The starting design is a helical minibinder of 81 residues, modelled against dihydrofolate reductase.

Target sequence: MKMATIVAMDEDGYIGKGNNLPWKLASDMARFKRLTEGDGFNSVIMGRKTWDSLPNSSRPLPERVNIVMSRDTNWQAEGAETALYVGRAIELAFAEGSEECWVIGGAQVYEMFLDRVDEIHVTTVHTTGSGEVGFPGWDRSGWSEEIIERLEADSDNEHGSTYSVWTKS

Starting binder: MEEVIEEIIRVVGKKLGSEELEEEYRKLFLKHKDKVFSLQENGEKEKLSSYIDSLLKDYNDREKEVIKNHLLDLAYLKVEL

Structure prediction before any mutation:
Amino acid sequence: MKMATIVAMDEDGYIGKGNNLPWKLASDMARFKRLTEGDGFNSVIMGRKTWDSLPNSSRPLPERVNIVMSRDTNWQAEGAETALYVGRAIELAFAEGSEECWVIGGAQVYEMFLDRVDEIHVTTVHTTGSGEVGFPGWDRSGWSEEIIERLEADSDNEHGSTYSVWTKS
Amino acid sequence: MEEVIEEIIRVVGKKLGSEELEEEYRKLFLKHKDKVFSLQENGEKEKLSSYIDSLLKDYNDREKEVIKNHLLDLAYLKVEL
Repeated sequence: MKMATIVAMDEDGYIGKGNNLPWKLASDMARFKRLTEGDGFNSVIMGRKTWDSLPNSSRPLPERVNIVMSRDTNWQAEGAETALYVGRAIELAFAEGSEECWVIGGAQVYEMFLDRVDEIHVTTVHTTGSGEVGFPGWDRSGWSEEIIERLEADSDNEHGSTYSVWTKS
Repeated sequence: MEEVIEEIIRVVGKKLGSEELEEEYRKLFLKHKDKVFSLQENGEKEKLSSYIDSLLKDYNDREKEVIKNHLLDLAYLKVEL
């Protein structure tokens, strides 16, 4: 089972502002959907705050096993598996027969999985100062970047962006 | 909190197939928990990882992997999600 993180951040490392994304990037949302769905045998791991931020029409995220991390042993949500800790979340993804498991946020969940993922998929949004919440401290010196795609701003994408895949060197 | 800790300890013993290693893990956690929690709470992630590695020098690669991952799970139990 491949473990991967997927995240969009500005040039300062900001990933969110309140409960919303700081930008509108239709191409990034399309990539998120395509990558996390894969062949229909993938799972996604998220925190409860990220789950609560999903629109009702996208909660659970379709075509993916949804795993929500929560410290509340009584918390349950229709369409989600729950996990109290990282090891349990990974076990649930594996037990579901997941080909790939995608860590989709928020900041605390990104941090807890940094040592567990094989790849980090980063969209760098070509702007600065966009948010209140940053991606956790990540020592990139042990990682190699492969730039996959550069996109310009257009009517559906407020900013230009660079999509990269990072792997451990 | 204590129930989740006991579950994680039991899972370590099950994954390693050894009641002896389960008990060694329990003793290791109890002896070092305050330092493990402190390093996580202070955001000292590299120091936390290095500290855990220093505790595991005499274990084989499989035992190190299982024990380290579950000490990290314990280190983050107080973090709100």

The binder's first helix rests against target Tyr85. Its fourth helix runs past target Arg116, Glu111 and Arg71, and its tail tucks Leu81 beside target Met69 and Met112. Every structure and binding effect described here is computed, not measured. Each design edits the parent sequence, meaning the best binder so far.

## Design 1: Position 45

Binder Lys45, in the third helix, only grazes target Glu111 and Leu114. Is it true that changing lysine 45 to leucine would leave binding unaffected?

No, predicted binding drops, and the binder has no reliable placement. Perhaps the lysine's positive charge complements the acidic Glu111 even with little direct contact.

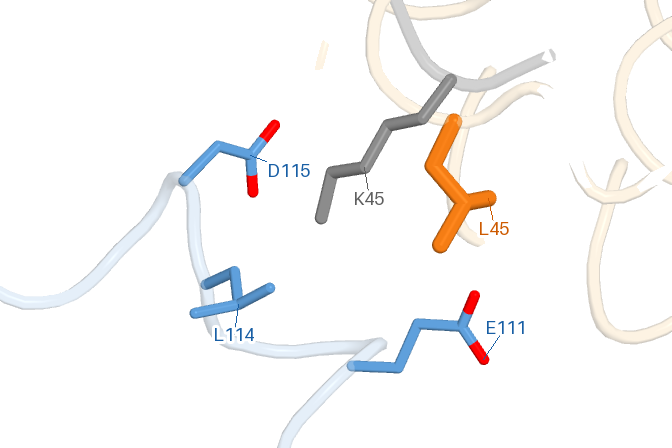
Lysine 45 (gray) to leucine (orange), with target Glu111, Leu114 and Asp115 in blue. In every panel, a dashed line is a polar contact in that particular model; the text counts only contacts that most of the models share.

## Design 2: Positions 8, 79 and 80

Binder Ile8 leans on target Tyr85. In the tail, Val79 hydrogen-bonds through its backbone to target Arg71 and touches target Gln108, which Glu80 just brushes. What's the likely effect of isoleucine 8 to leucine, valine 79 to alanine and glutamate 80 to aspartate?

Likely a loss in predicted binding. No dependable complex emerges, so these mild-looking edits cannot be judged separately.

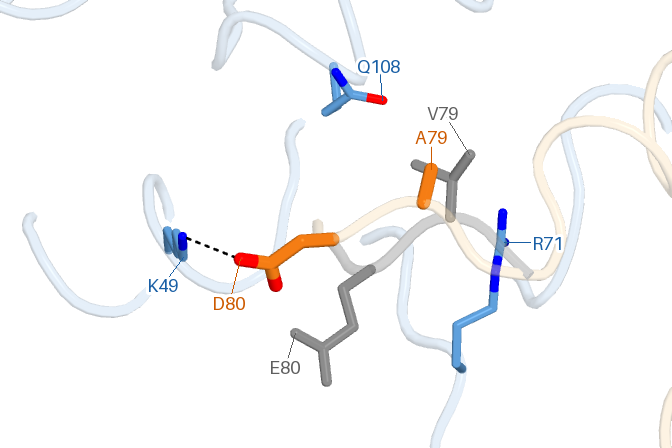
Valine 79 to alanine and glutamate 80 to aspartate, near target Lys49, Arg71 and Gln108.

## Design 3: Positions 73, 77 and 81

Binder Asp73, in the fourth helix, meets target Tyr85, Gly87 and Arg116. Binder Leu77's backbone bonds to target Arg71, and Leu81 sits against the target's methionines. Is the effect on affinity of aspartate 73 to tyrosine, leucine 77 to tryptophan and leucine 81 to arginine positive, negative, or null?

Negative, the prediction says, with the pose uncertain. Added bulk, a forfeited salt bridge or charge in a greasy pocket could each contribute.

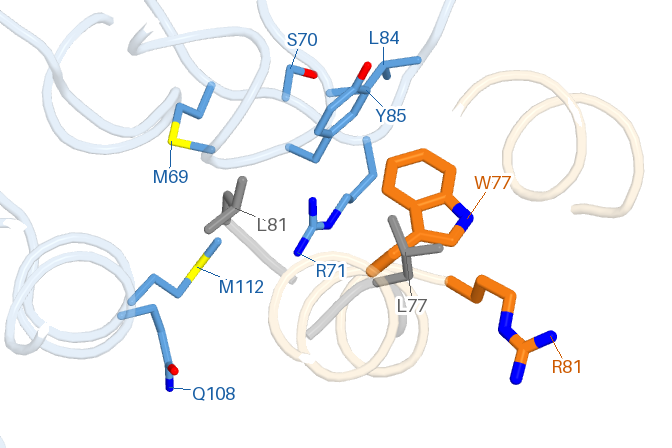
Leucine 81 to arginine and leucine 77 to tryptophan, overlaid on the parent pose near target Met69, Arg71, Tyr85 and Met112.

## Design 4: Position 81

Binder Leu81 contacts target Met69, Ser70, Arg71 and Met112, and bonds backbone to backbone with target Lys49. Would the binder bind better or worse after leucine 81 to valine?

Better, as modelled. Valine trades contact with target Arg71 for Val109 and adds a backbone bond to target Arg48, while binder Asp73 gains target Val86. The shorter side chain probably lets the tail sit more snugly. Val81 joins the parent sequence.

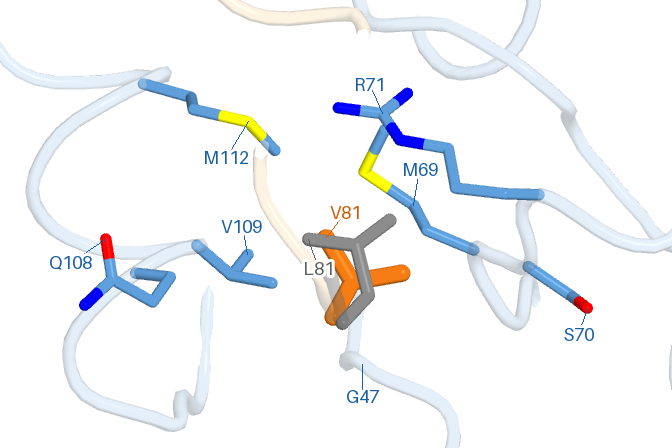
Leucine 81 to valine, among target Met69, Ser70, Val109 and Met112.

## Design 5: Position 7

Binder Glu7, in the first helix, lies against target Tyr85 and hydrogen-bonds to it. Is it true that glutamate 7 to valine would leave binding unaffected?

No, predicted binding falls sharply, leaving no trustworthy pose. Valine presumably lacks both the reach and the hydrogen-bond acceptor that suit this tyrosine.

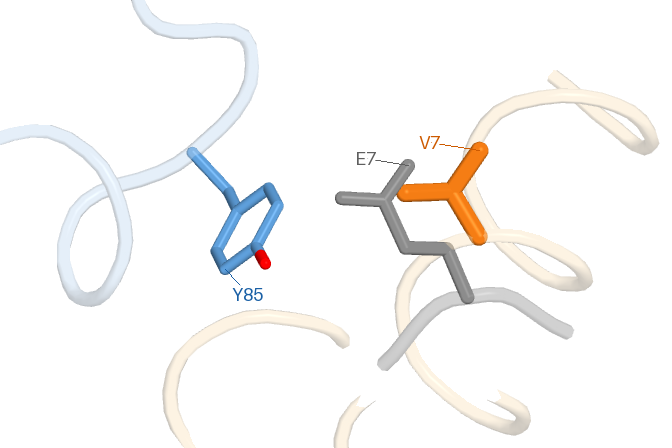
Glutamate 7 to valine, beside target Tyr85.

## Design 6: Positions 2, 8 and 81

Binder Glu2 makes no lasting contact, Ile8 touches target Tyr85, and Val81 occupies the methionine-lined pocket. What's the likely effect of glutamate 2 to lysine, isoleucine 8 to tyrosine and valine 81 to isoleucine?

Likely a large loss in computed binding, with no settled pose. Crowding at position 8 or 81 is plausible, but neither edit is tested alone.

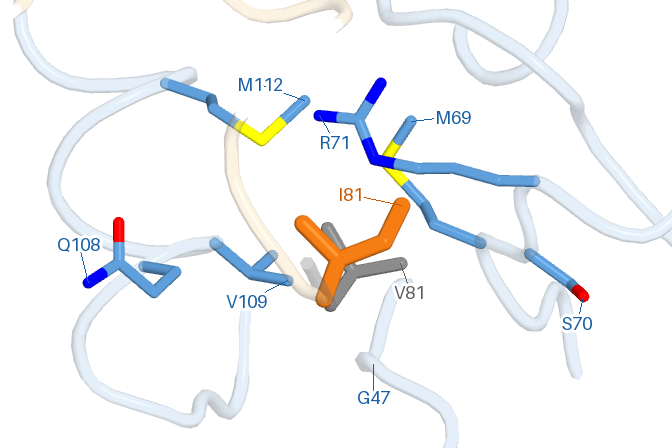
Valine 81 to isoleucine, among target Met69, Val109 and Met112.

## Design 7: Position 81

Binder Val81 nestles against target Met69, Ser70, Val109 and Met112. Is the effect of valine 81 to histidine on affinity positive, negative, or null?

Strongly negative in the prediction, and the binder's position becomes unclear. A larger, polar ring probably fits poorly in a pocket that prefers valine even to leucine.

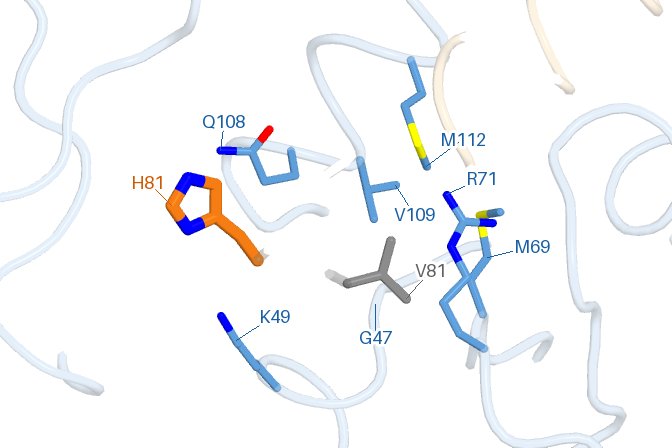
Valine 81 to histidine, overlaid on the parent pose near target Met69, Val109 and Met112.

## Design 8: Position 49

Binder Ser49, in the third helix, has no consistent partner on the target. Would the binder bind better or worse after serine 49 to histidine?

Better, by prediction. Histidine touches target Asp115 and hydrogen-bonds to it, although binder Lys45 loses a bond to the backbone of target Glu111. The longer side chain seems to span a gap that serine cannot. His49 is kept.

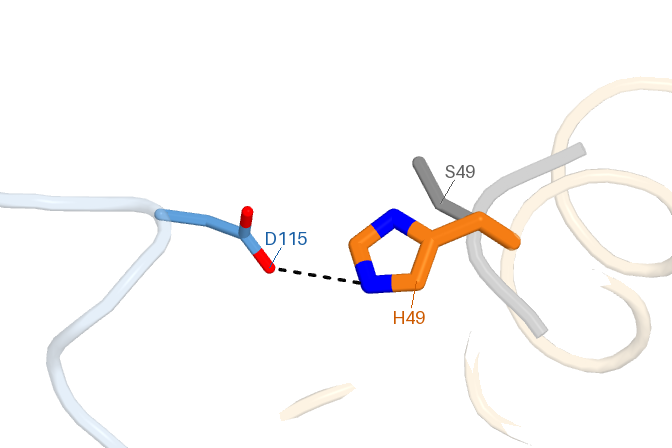
Serine 49 to histidine, beside target Asp115.

## Design 9: Position 69

Binder Asn69, in the fourth helix, rests on target Arg116 and hydrogen-bonds to it through both backbone and side chain. Is it true that asparagine 69 to glutamate would leave binding unaffected?

No, modelled binding drops. A salt bridge to Arg116 replaces those hydrogen bonds, and binder Tyr76 loses its bond to target Glu111. The new charge pair apparently does not repay what is lost.

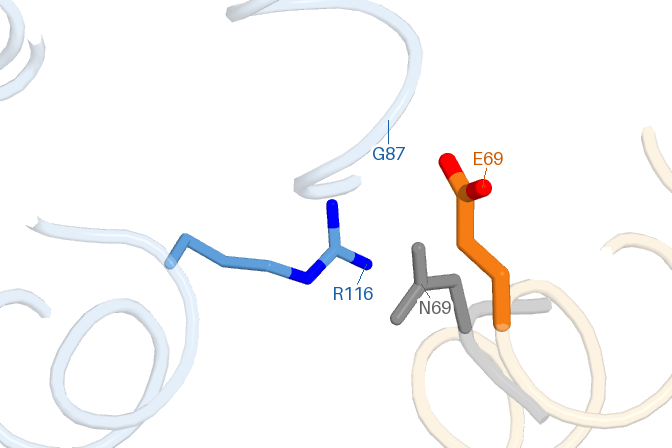
Asparagine 69 to glutamate, near target Gly87 and Arg116.

## Design 10: Position 7

Binder Glu7 offers target Tyr85 both packing and a hydrogen bond. What's the likely effect of glutamate 7 to aspartate?

Likely a loss in predicted binding. Aspartate keeps the hydrogen bond but gives up the packing, suggesting that glutamate's extra length matters.

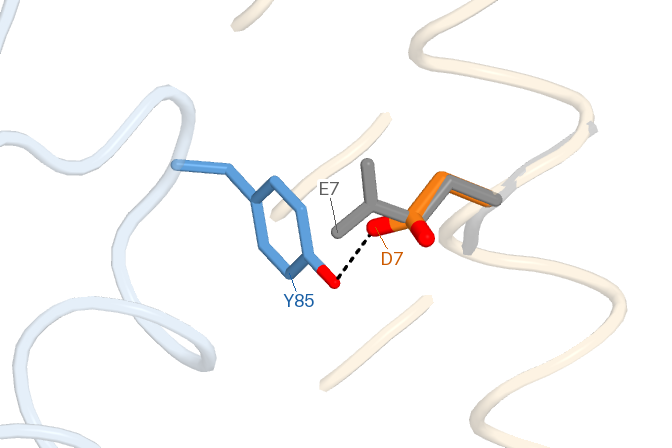
Glutamate 7 to aspartate, beside target Tyr85.

## Design 11: Positions 7, 77 and 79

Binder Glu7 engages target Tyr85, the backbones of binder Leu77 and Val79 bond to target Arg71, and Val79 touches target Gln108. Is the effect of glutamate 7 to aspartate, leucine 77 to methionine and valine 79 to arginine positive, negative, or null?

Strongly negative for predicted affinity, with no credible placement. Asp7 alone costs less, so one or both of its companions probably add harm.

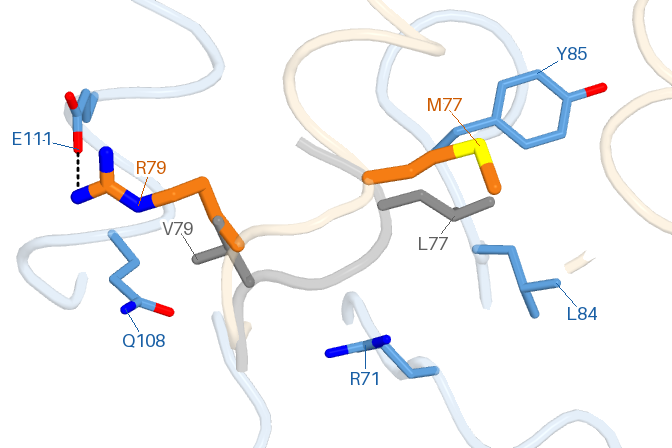
Valine 79 to arginine and leucine 77 to methionine, near target Arg71, Tyr85 and Gln108.

## Design 12: Position 73

Binder Asp73 touches target Tyr85, hydrogen-bonds to the backbone of target Gly87 and forms a salt bridge with target Arg116. Would the binder bind better or worse after aspartate 73 to tyrosine?

Much worse, according to the prediction, which cannot place it firmly. A bulky neutral ring is unlikely to replace a compact carboxylate that serves both a backbone amide and an arginine.

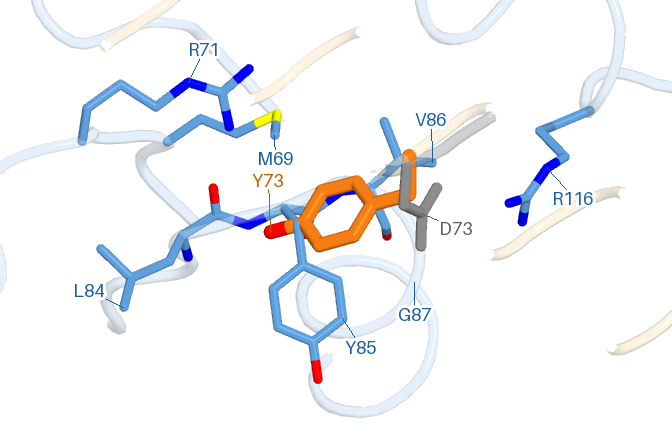
Aspartate 73 to tyrosine, overlaid on the parent pose near target Tyr85, Gly87 and Arg116.

## Design 13: Positions 73 and 81

Binder Asp73 links target Gly87 and Arg116, while Val81 fills the hydrophobic pocket. Is it true that aspartate 73 to proline with valine 81 to isoleucine would leave binding unaffected?

No, expected binding drops steeply, and the pose is unresolved. Proline removes the carboxylate and may distort the fourth helix; isoleucine's share is unknown.

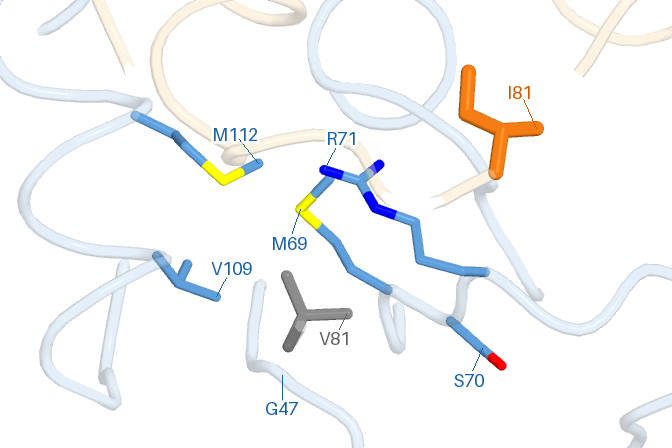
Valine 81 to isoleucine, overlaid on the parent pose near target Met69, Val109 and Met112.

## Design 14: Positions 21 and 80

Binder Leu21, in a loop, has no stable target contact, while Glu80 now pairs with target Lys49. What's the likely effect of leucine 21 to lysine and glutamate 80 to aspartate?

Likely a gain in computed binding. Lys21 finds no partner, but Asp80 forms salt bridges with target Arg48, Lys49 and Arg71. That last arginine leaves the backbones of binder Tyr76, Leu77 and Val79 for that of Lys78, and binder Val81 gains target Gly47. Fuller pairing with this basic patch may help, though neither edit is isolated. Both carry forward.

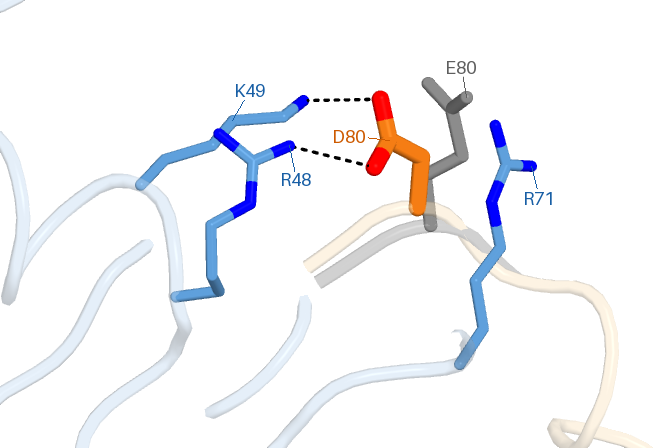
Glutamate 80 to aspartate, among target Arg48, Lys49 and Arg71.

## Design 15: Position 79

Binder Val79 now simply rests on target Gln108. Is the effect of valine 79 to tyrosine on affinity positive, negative, or null?

Strongly negative, as computed. Tyrosine additionally reaches target Glu111 and Met112, hydrogen-bonding to the glutamate, and binder Asp80 gains a backbone bond to Gln108. But binder Tyr76 loses its own bond to Glu111, and the tail loses packing against target Lys49 and Gly47. The new ring seems to displace more valuable contacts.

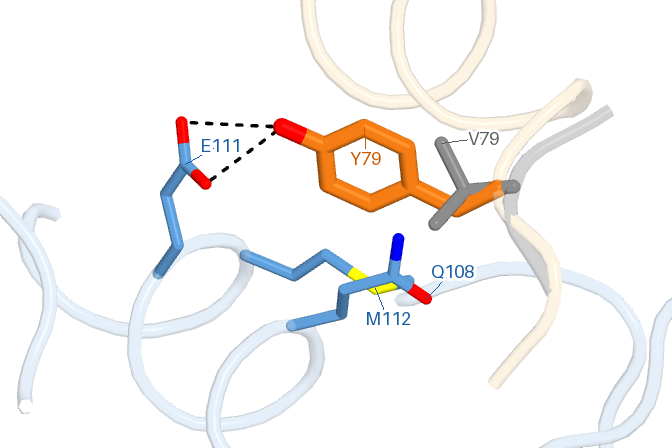
Valine 79 to tyrosine, near target Gln108, Glu111 and Met112.

## Design 16: Positions 11, 59 and 80

Binder Val11, in the first helix, skims target Tyr85 and Glu91; Tyr59, in a binder loop, has no regular contact; and Asp80 engages the basic patch. Would the binder bind better or worse after valine 11 to serine, tyrosine 59 to phenylalanine and aspartate 80 to glutamate?

Better, in the model. Ser11 grazes Tyr85, Phe59 remains unengaged, and Glu80 pairs only with target Lys49. Target Arg71 returns to its earlier backbone partners, while Tyr85 loses binder Val4's packing and Glu7's hydrogen bond. These contacts do not clearly explain the gain. All three edits enter the parent sequence.

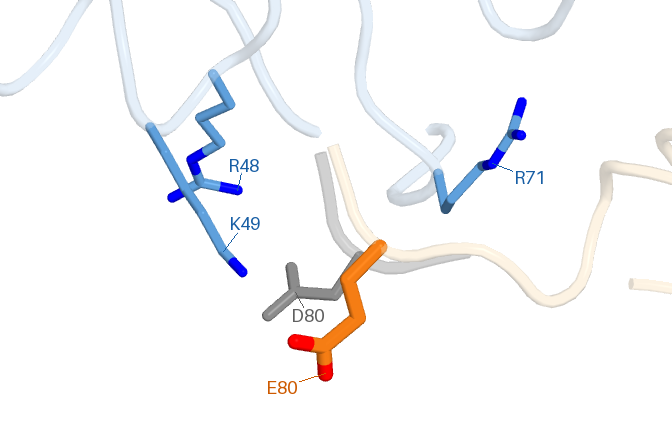
Aspartate 80 to glutamate, among target Arg48, Lys49 and Arg71.

## Design 17: Positions 3 and 7

Binder Glu3 scarcely reaches target Thr73, and Glu7 still lies against target Tyr85. Is it true that glutamate 3 to isoleucine and glutamate 7 to phenylalanine would leave binding unaffected?

No, predicted binding falls greatly, without a convincing pose. Earlier results make position 7 the likelier cause, though position 3 may contribute.

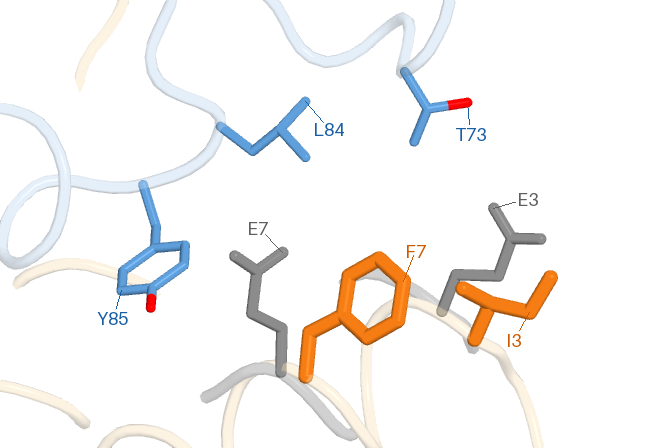
Glutamate 7 to phenylalanine and glutamate 3 to isoleucine, overlaid on the parent pose near target Thr73, Leu84 and Tyr85.

## Design 18: Position 8

Binder Ile8 presses against target Tyr85. What's the likely effect of isoleucine 8 to glutamate?

Likely a large loss in modelled binding, with no well-defined complex. A charged side chain probably spoils the hydrophobic contact with the ring.

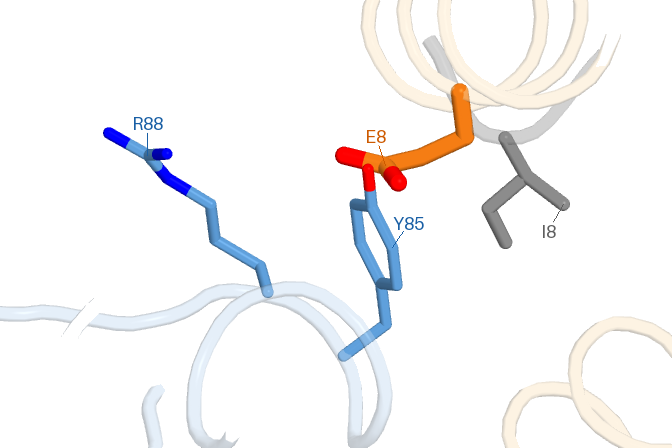
Isoleucine 8 to glutamate, near target Tyr85 and Arg88.

## What the target wants

Design 16 ranks highest, with predicted binding far better than the start.

Its sequence: MEEVIEEIIRSVGKKLGSEEKEEEYRKLFLKHKDKVFSLQENGEKEKLHSYIDSLLKDFNDREKEVIKNHLLDLAYLKVEV

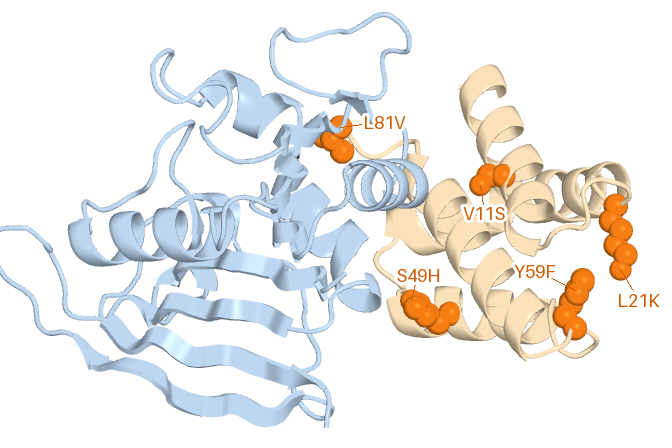
The whole final complex, with the target pale blue, the binder pale orange and side chains that differ from the start as orange spheres.

This binder differs from the start by Ser11, Lys21, His49, Phe59 and Val81, of which only His49 and Val81 are tested alone.

The predictions favor a small hydrophobic residue at binder position 81 for the pocket of target Met69, Val109 and Met112; aspartate at 73 for target Gly87 and Arg116; and histidine at 49 for target Asp115. They favor keeping binder Glu7 and Ile8 against target Tyr85, along with binder Lys45 and Asn69. An acid at binder position 80 suits the basic patch, though aspartate versus glutamate remains unsettled.

They disfavor bulky rings at binder positions 73, 79 and 81, a shorter side chain at 7 and an acid at 8. Binder Tyr76's hydrogen bond to target Glu111 also appears worth protecting, since designs that gain a contact while losing that bond are predicted to bind less well.